Changes to a nanobody against BolA-like protein 1

The target was BolA-like protein 1 from Rhabditida, possibly a single domain of it: MNTSKEGSVARAIHEKLHSFFSPIHLEVVCESYMHNVPKGSEKHFRVQIVSEKFEGCSVIQRHRLVNSCLADELSGHVHALRIDAIPPSKWMGQKTPESPHCRGGGGL

The starting nanobody, numbered sequentially along its chain: DVQLQESGGGLVQAGGSLRLSCAASGSLLSFIITGWWRQAPGKEREFVARIADDGDTSLADSVKGRFTISIDSAENTLALQMNRLKPEDTAVYYCFAIGPRDYWGQGTQVTVSS

Modelled complex:
């Protein structure tokens, strides 16, 4: 099933984060389907973002920067945002870890 | 529109000290993070130090124990006290402020001779 469209909220999040943070790595994933929410729900997101702008920042400070960038989305459509904000000096290049049994999904 | 202006750079012998200042046209405490980056010739820009609006500070490992960052809220200036300077600290030092938007100063040259 090929759908070339992303959800409009996911795209807005991606564009804002990319524009503001100029990230080395950016992953925006809608997790609403994992939380028994209604159809068309773009309410739960996970973000992994690597940016020089996080250097020297505590986890709380990095979250504040991301939340400030996404203030409109958080005040409206988004109910939950899981943030993994990483300075380049602490990033090992891994994608979000998956268990070995979850890796089999990449085949189809 | 916030403008940031660095001062206090110059030439100093190794082991010496300098104090950099960054004046802002708007309140520095209105930003989440303020701080300093530096760029040596032919190298990429690197983080030096930052201070948050709640007073929390962090410094790069290469300058810990030698540099101190502070905000003087009465004068609305950000300062970087640099002690026991090494030739490796030679760089252009940039003030930055980050919140809803980010701002950078034009830079001030620090040269440490041996």
């Amino acid at each position: 099933m090929n759908t070339s469209k992303e959800g409009s909220v996911a795209r807005a999040i991606h564009e804002k984060l990319h524009s503001f943070f100029s990230p080395i790595h950016l992953e925006v994933v809608c997790e609403s389907y994992m939380h028994n929410v209604p159809k068309g729900s773009e309410k739960h997101f996970r973000v992994q973002i690597v940016s020089e702008k996080f250097e020297g920042c505590s986890v709380i400070q990095r979250h504040r920067l991301v939340n400030s960038c996404l203030a409109d989305e958080l005040s409206g459509h988004v109910h939950a945002l899981r943030i993994d904000a990483i300075p380049p000096s602490k990033w090992m290049g891994q994608k979000t870890p998956e268990s070995p049994h979850c890796r089999g999904g990449g085949g189809l | 529109d916030v403008q940031l202006q660095e001062s206090g750079g110059g030439l100093v012998q190794a082991g010496g000290s300098l104090r950099l200042s960054c004046a802002a046209s708007g309140s520095l405490l209105s930003f989440i993070i303020t701080g300093w980056w530096r760029q040596a010739p032919g190298k990429e820009r690197e983080f030096v130090a930052r201070i948050a609006d709640d007073g929390d500070t962090s410094l790069a490992d290469s300058v810990k124990g030698r540099f101190t960052i502070s905000i003087d809220s009465a004068e609305n200036t950000l300062a970087l006290q640099m002690n026991r300077l090494k030739p490796e600290d030679t760089a252009v030092y940039y003030c930055f402020a980050i919140g809803p938007r980010d701002y950078w100063g034009q830079g001030t040259q620090v040269t440490v001779s041996s």

All structures and binding effects here were predicted by computer, not measured.

The first variant was I32Q+A52T. Binder Ile32, in CDR1, lay against the target's helical Arg64 and Leu65, and Ala52, in CDR2, against its Gln61. The variant scored far below the starting design and could not be placed reliably on the target. A polar amide at 32 may suit the nonpolar Leu65 poorly, or threonine may crowd position 52; the two effects were not separated.

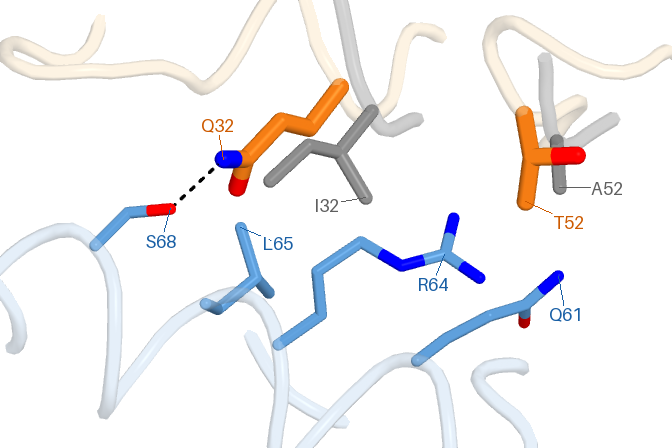
I32Q+A52T near target Gln61, Arg64, Leu65 and Ser68, with old side chains in gray, new ones in orange and target residues in blue. Only one of the repeated predictions is pictured each time, with dashes for its possible hydrogen bonds; a bond that most other predictions lack is treated as absent in the text.

I33K replaced the next CDR1 isoleucine, which rested on target Cys57 and Gln61. It too scored far below the starting design, with no dependable binding geometry. Lysine probably gave up a compact nonpolar contact and brought a positive charge close to target Arg62.

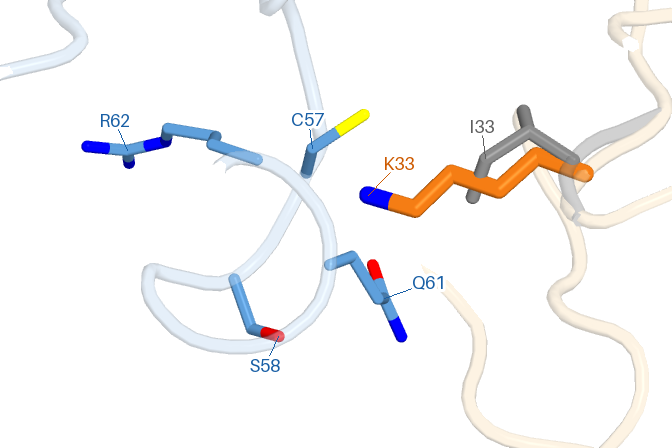
I33K, overlaid on the earlier pose, with target Cys57, Ser58, Gln61 and Arg62.

I32D+R50Y altered Ile32, on target Arg64 and Leu65, together with CDR2 Arg50, which lay along the target's Gly56 and Cys57 and hydrogen-bonded to the Gly56 backbone and Gln61. The pair scored below the starting design, and its placement was uncertain. Aspartate might in principle pair with Arg64, but it offers Leu65 little nonpolar surface, and a rigid tyrosine may fit the loop badly. Either could have been responsible.

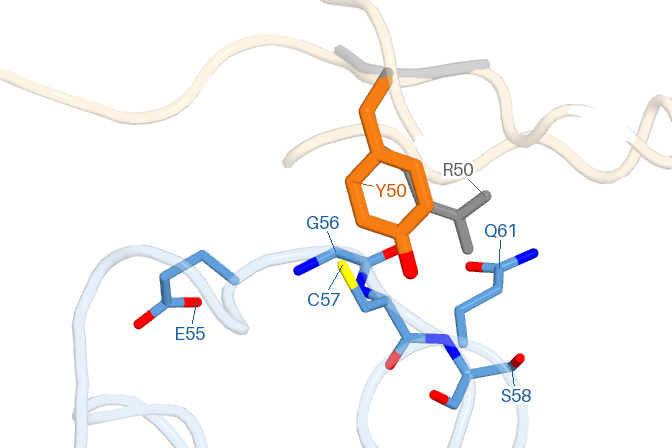
R50Y, overlaid on the earlier pose, with target residues Glu55 to Ser58 and Gln61.

R50S on its own shortened the arginine that reached target Gly56, Cys57 and Gln61. This variant scored far below the starting design and yielded no trustworthy complex. Serine was perhaps too short to make useful hydrogen bonds to the target loop.

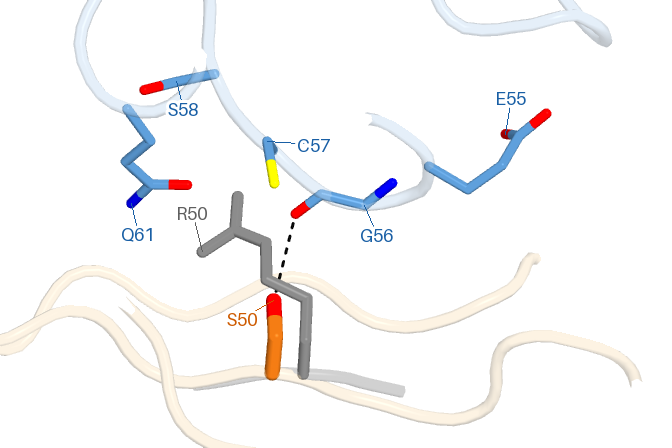
R50S beside target Glu55, Gly56, Cys57, Ser58 and Gln61.

R50N+A52G changed the same loop-contacting arginine and removed the methyl group of Ala52, which touched target Gln61. It scored above the starting design and became the current lead. Asn50 hydrogen-bonded to the backbone of target Glu55 and lay against Gly56, while Gly52 only grazed Gln61. An amide reaches farther than serine's hydroxyl and pairs well with exposed backbone, and glycine may have let CDR2 adjust. Neither change was tested alone, so the gain belonged to the pair.

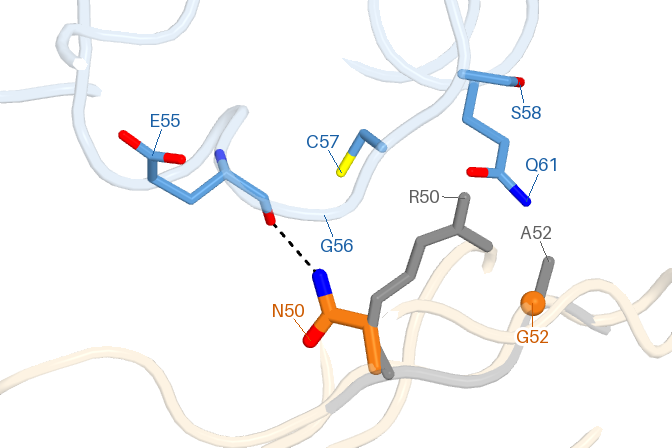
R50N+A52G with target residues Glu55 to Ser58 and Gln61.

R101K exchanged one positive side chain for another in CDR3, where Arg101 only brushed target Phe20. The result scored below the current lead, and the model could not settle on a binding mode. So faint a contact did not explain the drop.

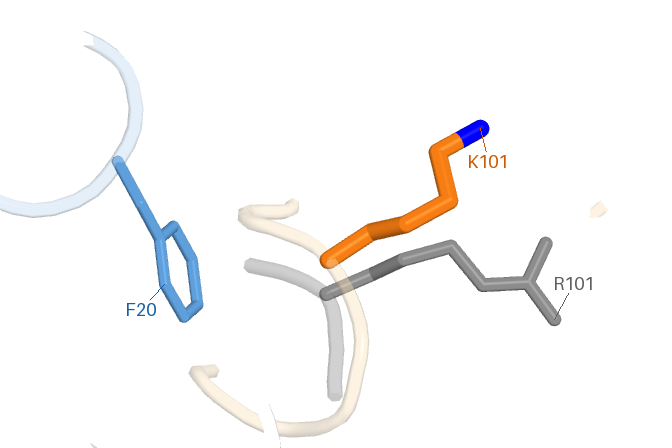
R101K next to target Phe20.

G52S+P100F enlarged two residues with marginal contacts, Gly52 near target Gln61 and CDR3 Pro100 near target Phe20 and Ser68. The variant scored far below the current lead, with no reliable docking. Serine may have taken up room that CDR2 needed, or the aromatic ring may have disturbed CDR3, but the cause remained open.

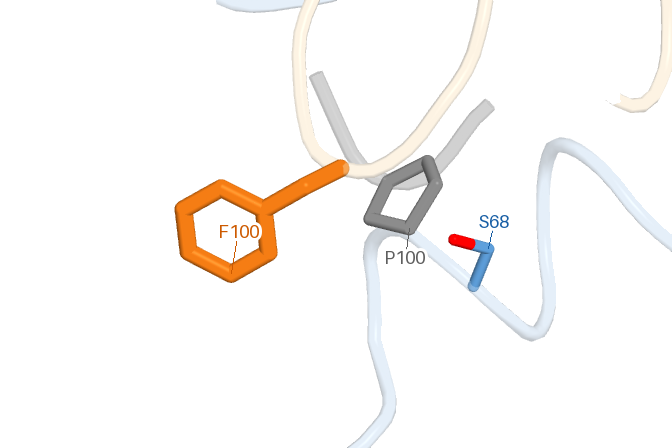
P100F, overlaid on the earlier pose, near target Ser68.

I98K targeted CDR3 Ile98, which nestled among the target's helical Phe20, Lys53 and Leu65. It scored far below the current lead and had no well-defined position on the target. The likely problem was a charge pushed against two hydrophobic side chains, next to a lysine of the same sign.

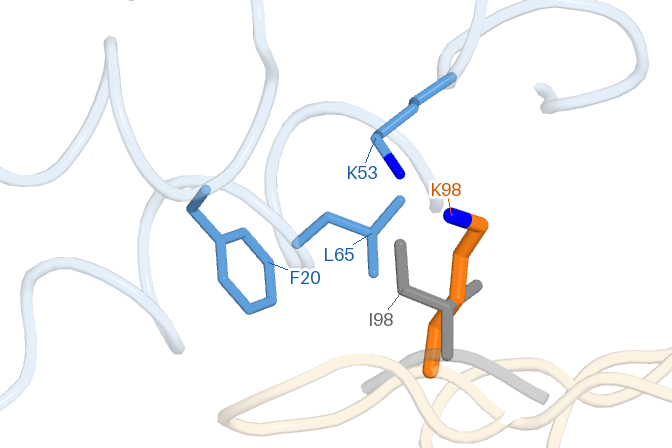
I98K among target Phe20, Lys53 and Leu65.

P100K replaced the proline that skimmed target Phe20 and Ser68. This variant scored far above the current lead and took its place, carrying R50N+A52G forward. Lys100 touched the same two residues just as lightly, so the contacts did not account for the gain. Releasing proline's backbone constraint, or adding a soluble side chain at the interface edge, may have helped.

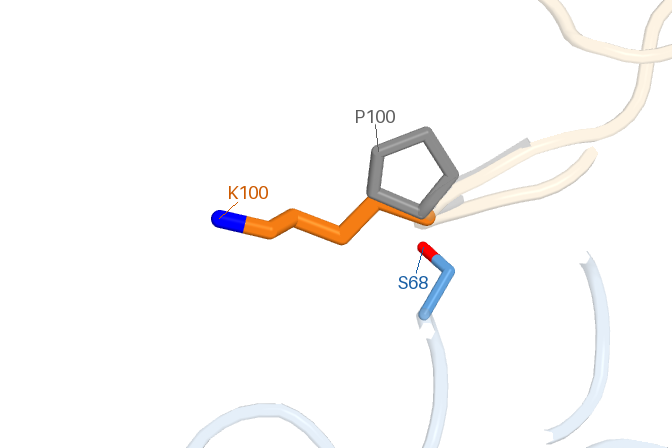
P100K near target Ser68.

I32L+I98T changed Ile32, which in this lead touched target Gln61, Arg64 and Leu65, and Ile98, on target Phe20, Lys53 and Leu65. Together they scored far below the current lead. Leu32 kept Arg64 and Leu65 but lost Gln61, and Thr98 made only faint contact with Phe20 and Leu65. Binder Ile33 gained a contact with Leu65, but framework Trp37 lost its packing on target Glu52, framework Arg45 its salt bridge to that glutamate, and Asn50 its hydrogen bond to the Glu55 backbone. The smaller, more polar threonine may have underfilled its site and let the binder shift, though leucine could have contributed.

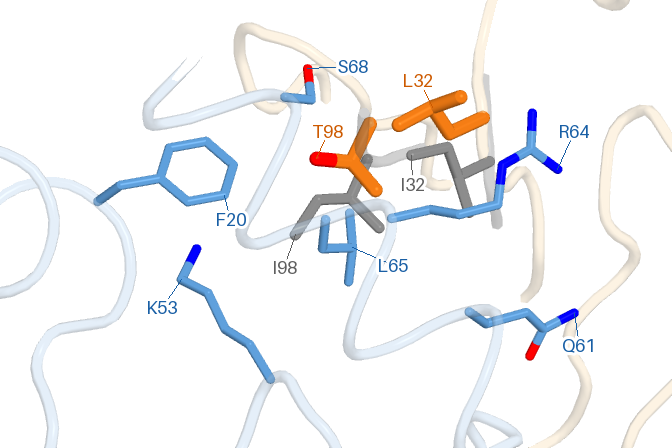
I32L+I98T with target Phe20, Lys53, Gln61, Arg64, Leu65 and Ser68.

D102E added one methylene to CDR3 Asp102, which touched target Phe20 and formed a salt bridge with target Lys53. Scoring above the current lead, it became the new one, with all earlier accepted changes retained. Glu102 kept the salt bridge and now lay against Lys53 instead of Phe20. The extra reach probably let it pair the charges while also covering part of the lysine's hydrocarbon stem.

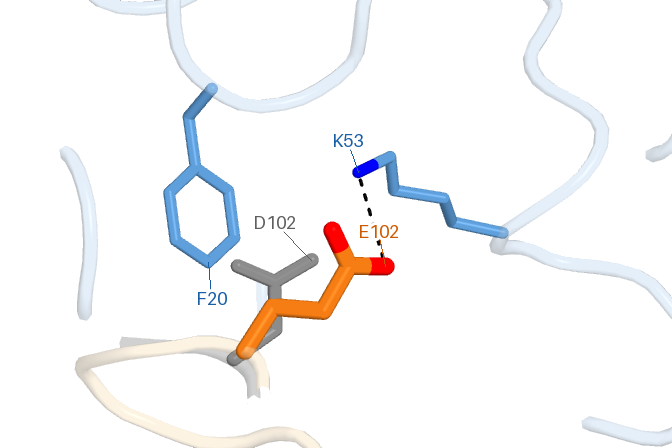
D102E with target Phe20 and Lys53.

I98L+R101K made conservative swaps at Ile98, on target Phe20, Lys53 and Leu65, and at Arg101, at the fringe of Phe20. The variant scored about level with the current lead, which was kept. Leu98 held Phe20 and Leu65 but not Lys53, and Lys101 stayed peripheral. The earlier penalty for R101K was not apparent here, suggesting that it depended on the surrounding sequence.

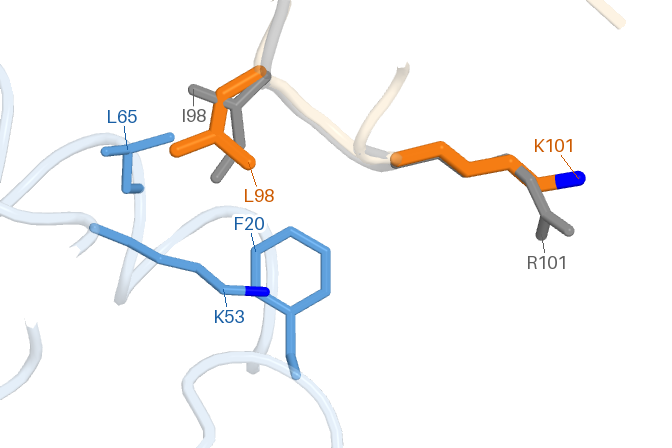
I98L+R101K with target Phe20, Lys53 and Leu65.

I32F put an aromatic ring in place of the isoleucine on target Arg64 and Leu65. It scored far below the current lead, and no convincing complex emerged. Hydrophobicity alone was evidently not enough; the broad ring probably fitted this helix surface less well than a compact, branched side chain.

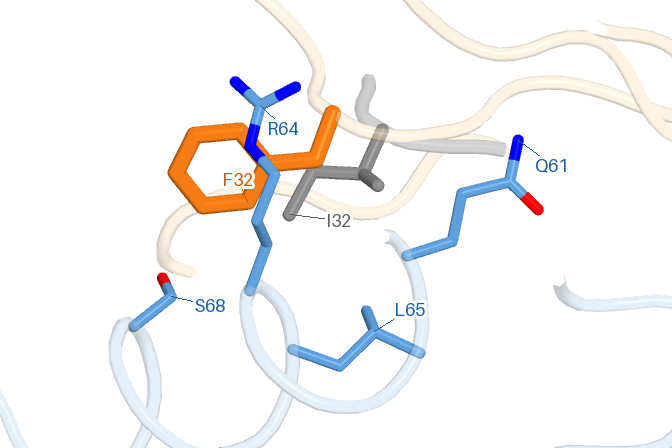
I32F against target Gln61, Arg64, Leu65 and Ser68.

I33P+R101H changed Ile33, on target Cys57 and Gln61, and Arg101, in light contact with target Phe20. The pair scored far below the current lead, leaving the binding orientation unresolved. Proline could have bent CDR1 and removed the isoleucine's packing, but histidine could not be ruled out, since a change at 101 had been costly once before.

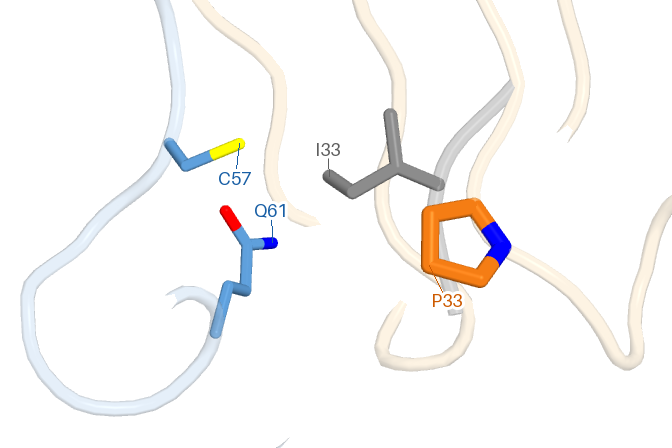
I33P, overlaid on the earlier pose, with target Cys57 and Gln61.

I98L was then applied alone to the isoleucine between target Phe20, Lys53 and Leu65. It scored about the same as the current lead and was not adopted. Leucine again covered Phe20 and Leu65 without touching Lys53. Set beside the lysine and threonine variants, this suggested that nonpolar bulk on those two hydrophobic residues mattered more than the exact branching.

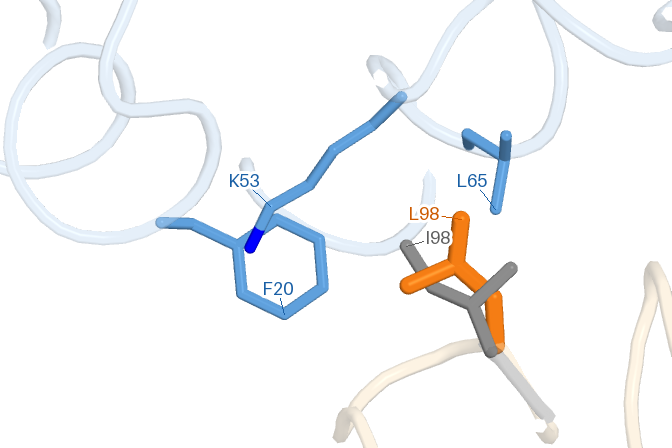
I98L with target Phe20, Lys53 and Leu65.

T34V+I98L combined the same swap at the Phe20, Lys53 and Leu65 site with a change at CDR1 Thr34, which had no persistent target contact. The variant scored on a par with the current lead and did not replace it. Val34 also stayed clear of the target, and Leu98 packed as before. Binder Asp54 gained a hydrogen bond to target Gln61 without evident benefit. Valine resembles threonine in shape, which may be why it was tolerated.

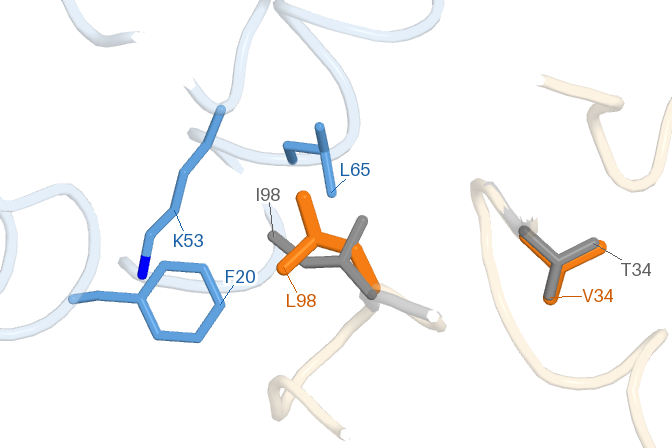
T34V+I98L with target Phe20, Lys53 and Leu65.

The best design overall carried R50N+A52G+P100K+D102E and scored far above the starting design, although its predicted interface was only moderately confident.

Its sequence was: DVQLQESGGGLVQAGGSLRLSCAASGSLLSFIITGWWRQAPGKEREFVANIGDDGDTSLADSVKGRFTISIDSAENTLALQMNRLKPEDTAVYYCFAIGKREYWGQGTQVTVSS

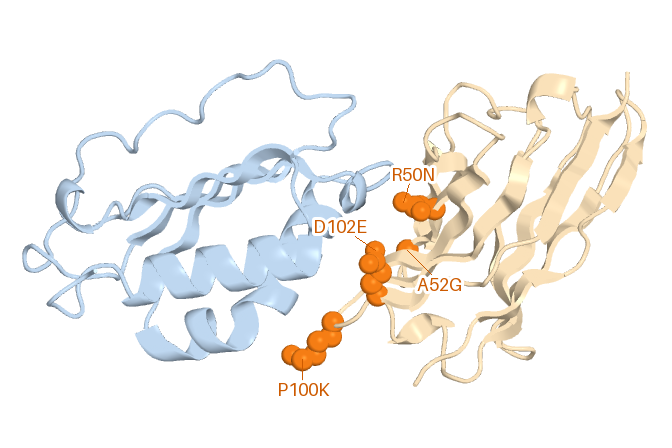
The final complex, with the target in pale blue, the binder in pale orange and side chains that differ from the start as orange spheres.

On this target, the predictions favored aliphatic side chains at three binder positions: isoleucine at 32 on target Arg64 and Leu65, isoleucine at 33 on Cys57 and Gln61, and isoleucine or leucine at 98 on Phe20 and Leu65. Along the target's Glu55 and Gly56 loop they favored Asn50, which hydrogen-bonded to both backbones in the final model, in combination with Gly52. In CDR3 they favored glutamate at 102, opposite target Lys53, and lysine at 100, for reasons the contacts left unclear.

Other modelled contacts were never varied: binder Asp53 formed a salt bridge with target Arg64, Trp37 lay on target Glu52 and Glu55, Phe47 on Glu55 and Gly56, and binder Ser58 on Gly56. Framework Glu44 remained close to the like-charged target Glu52, a possible liability that went untested.

The predictions argued against lysine at 33 or 98, an aromatic ring at 32 and serine at 50 in the starting design. Polar residues at 32, proline at 33, tyrosine at 50, serine or threonine at 52, threonine at 98 and phenylalanine at 100 also looked unfavorable, though each was seen only alongside another change.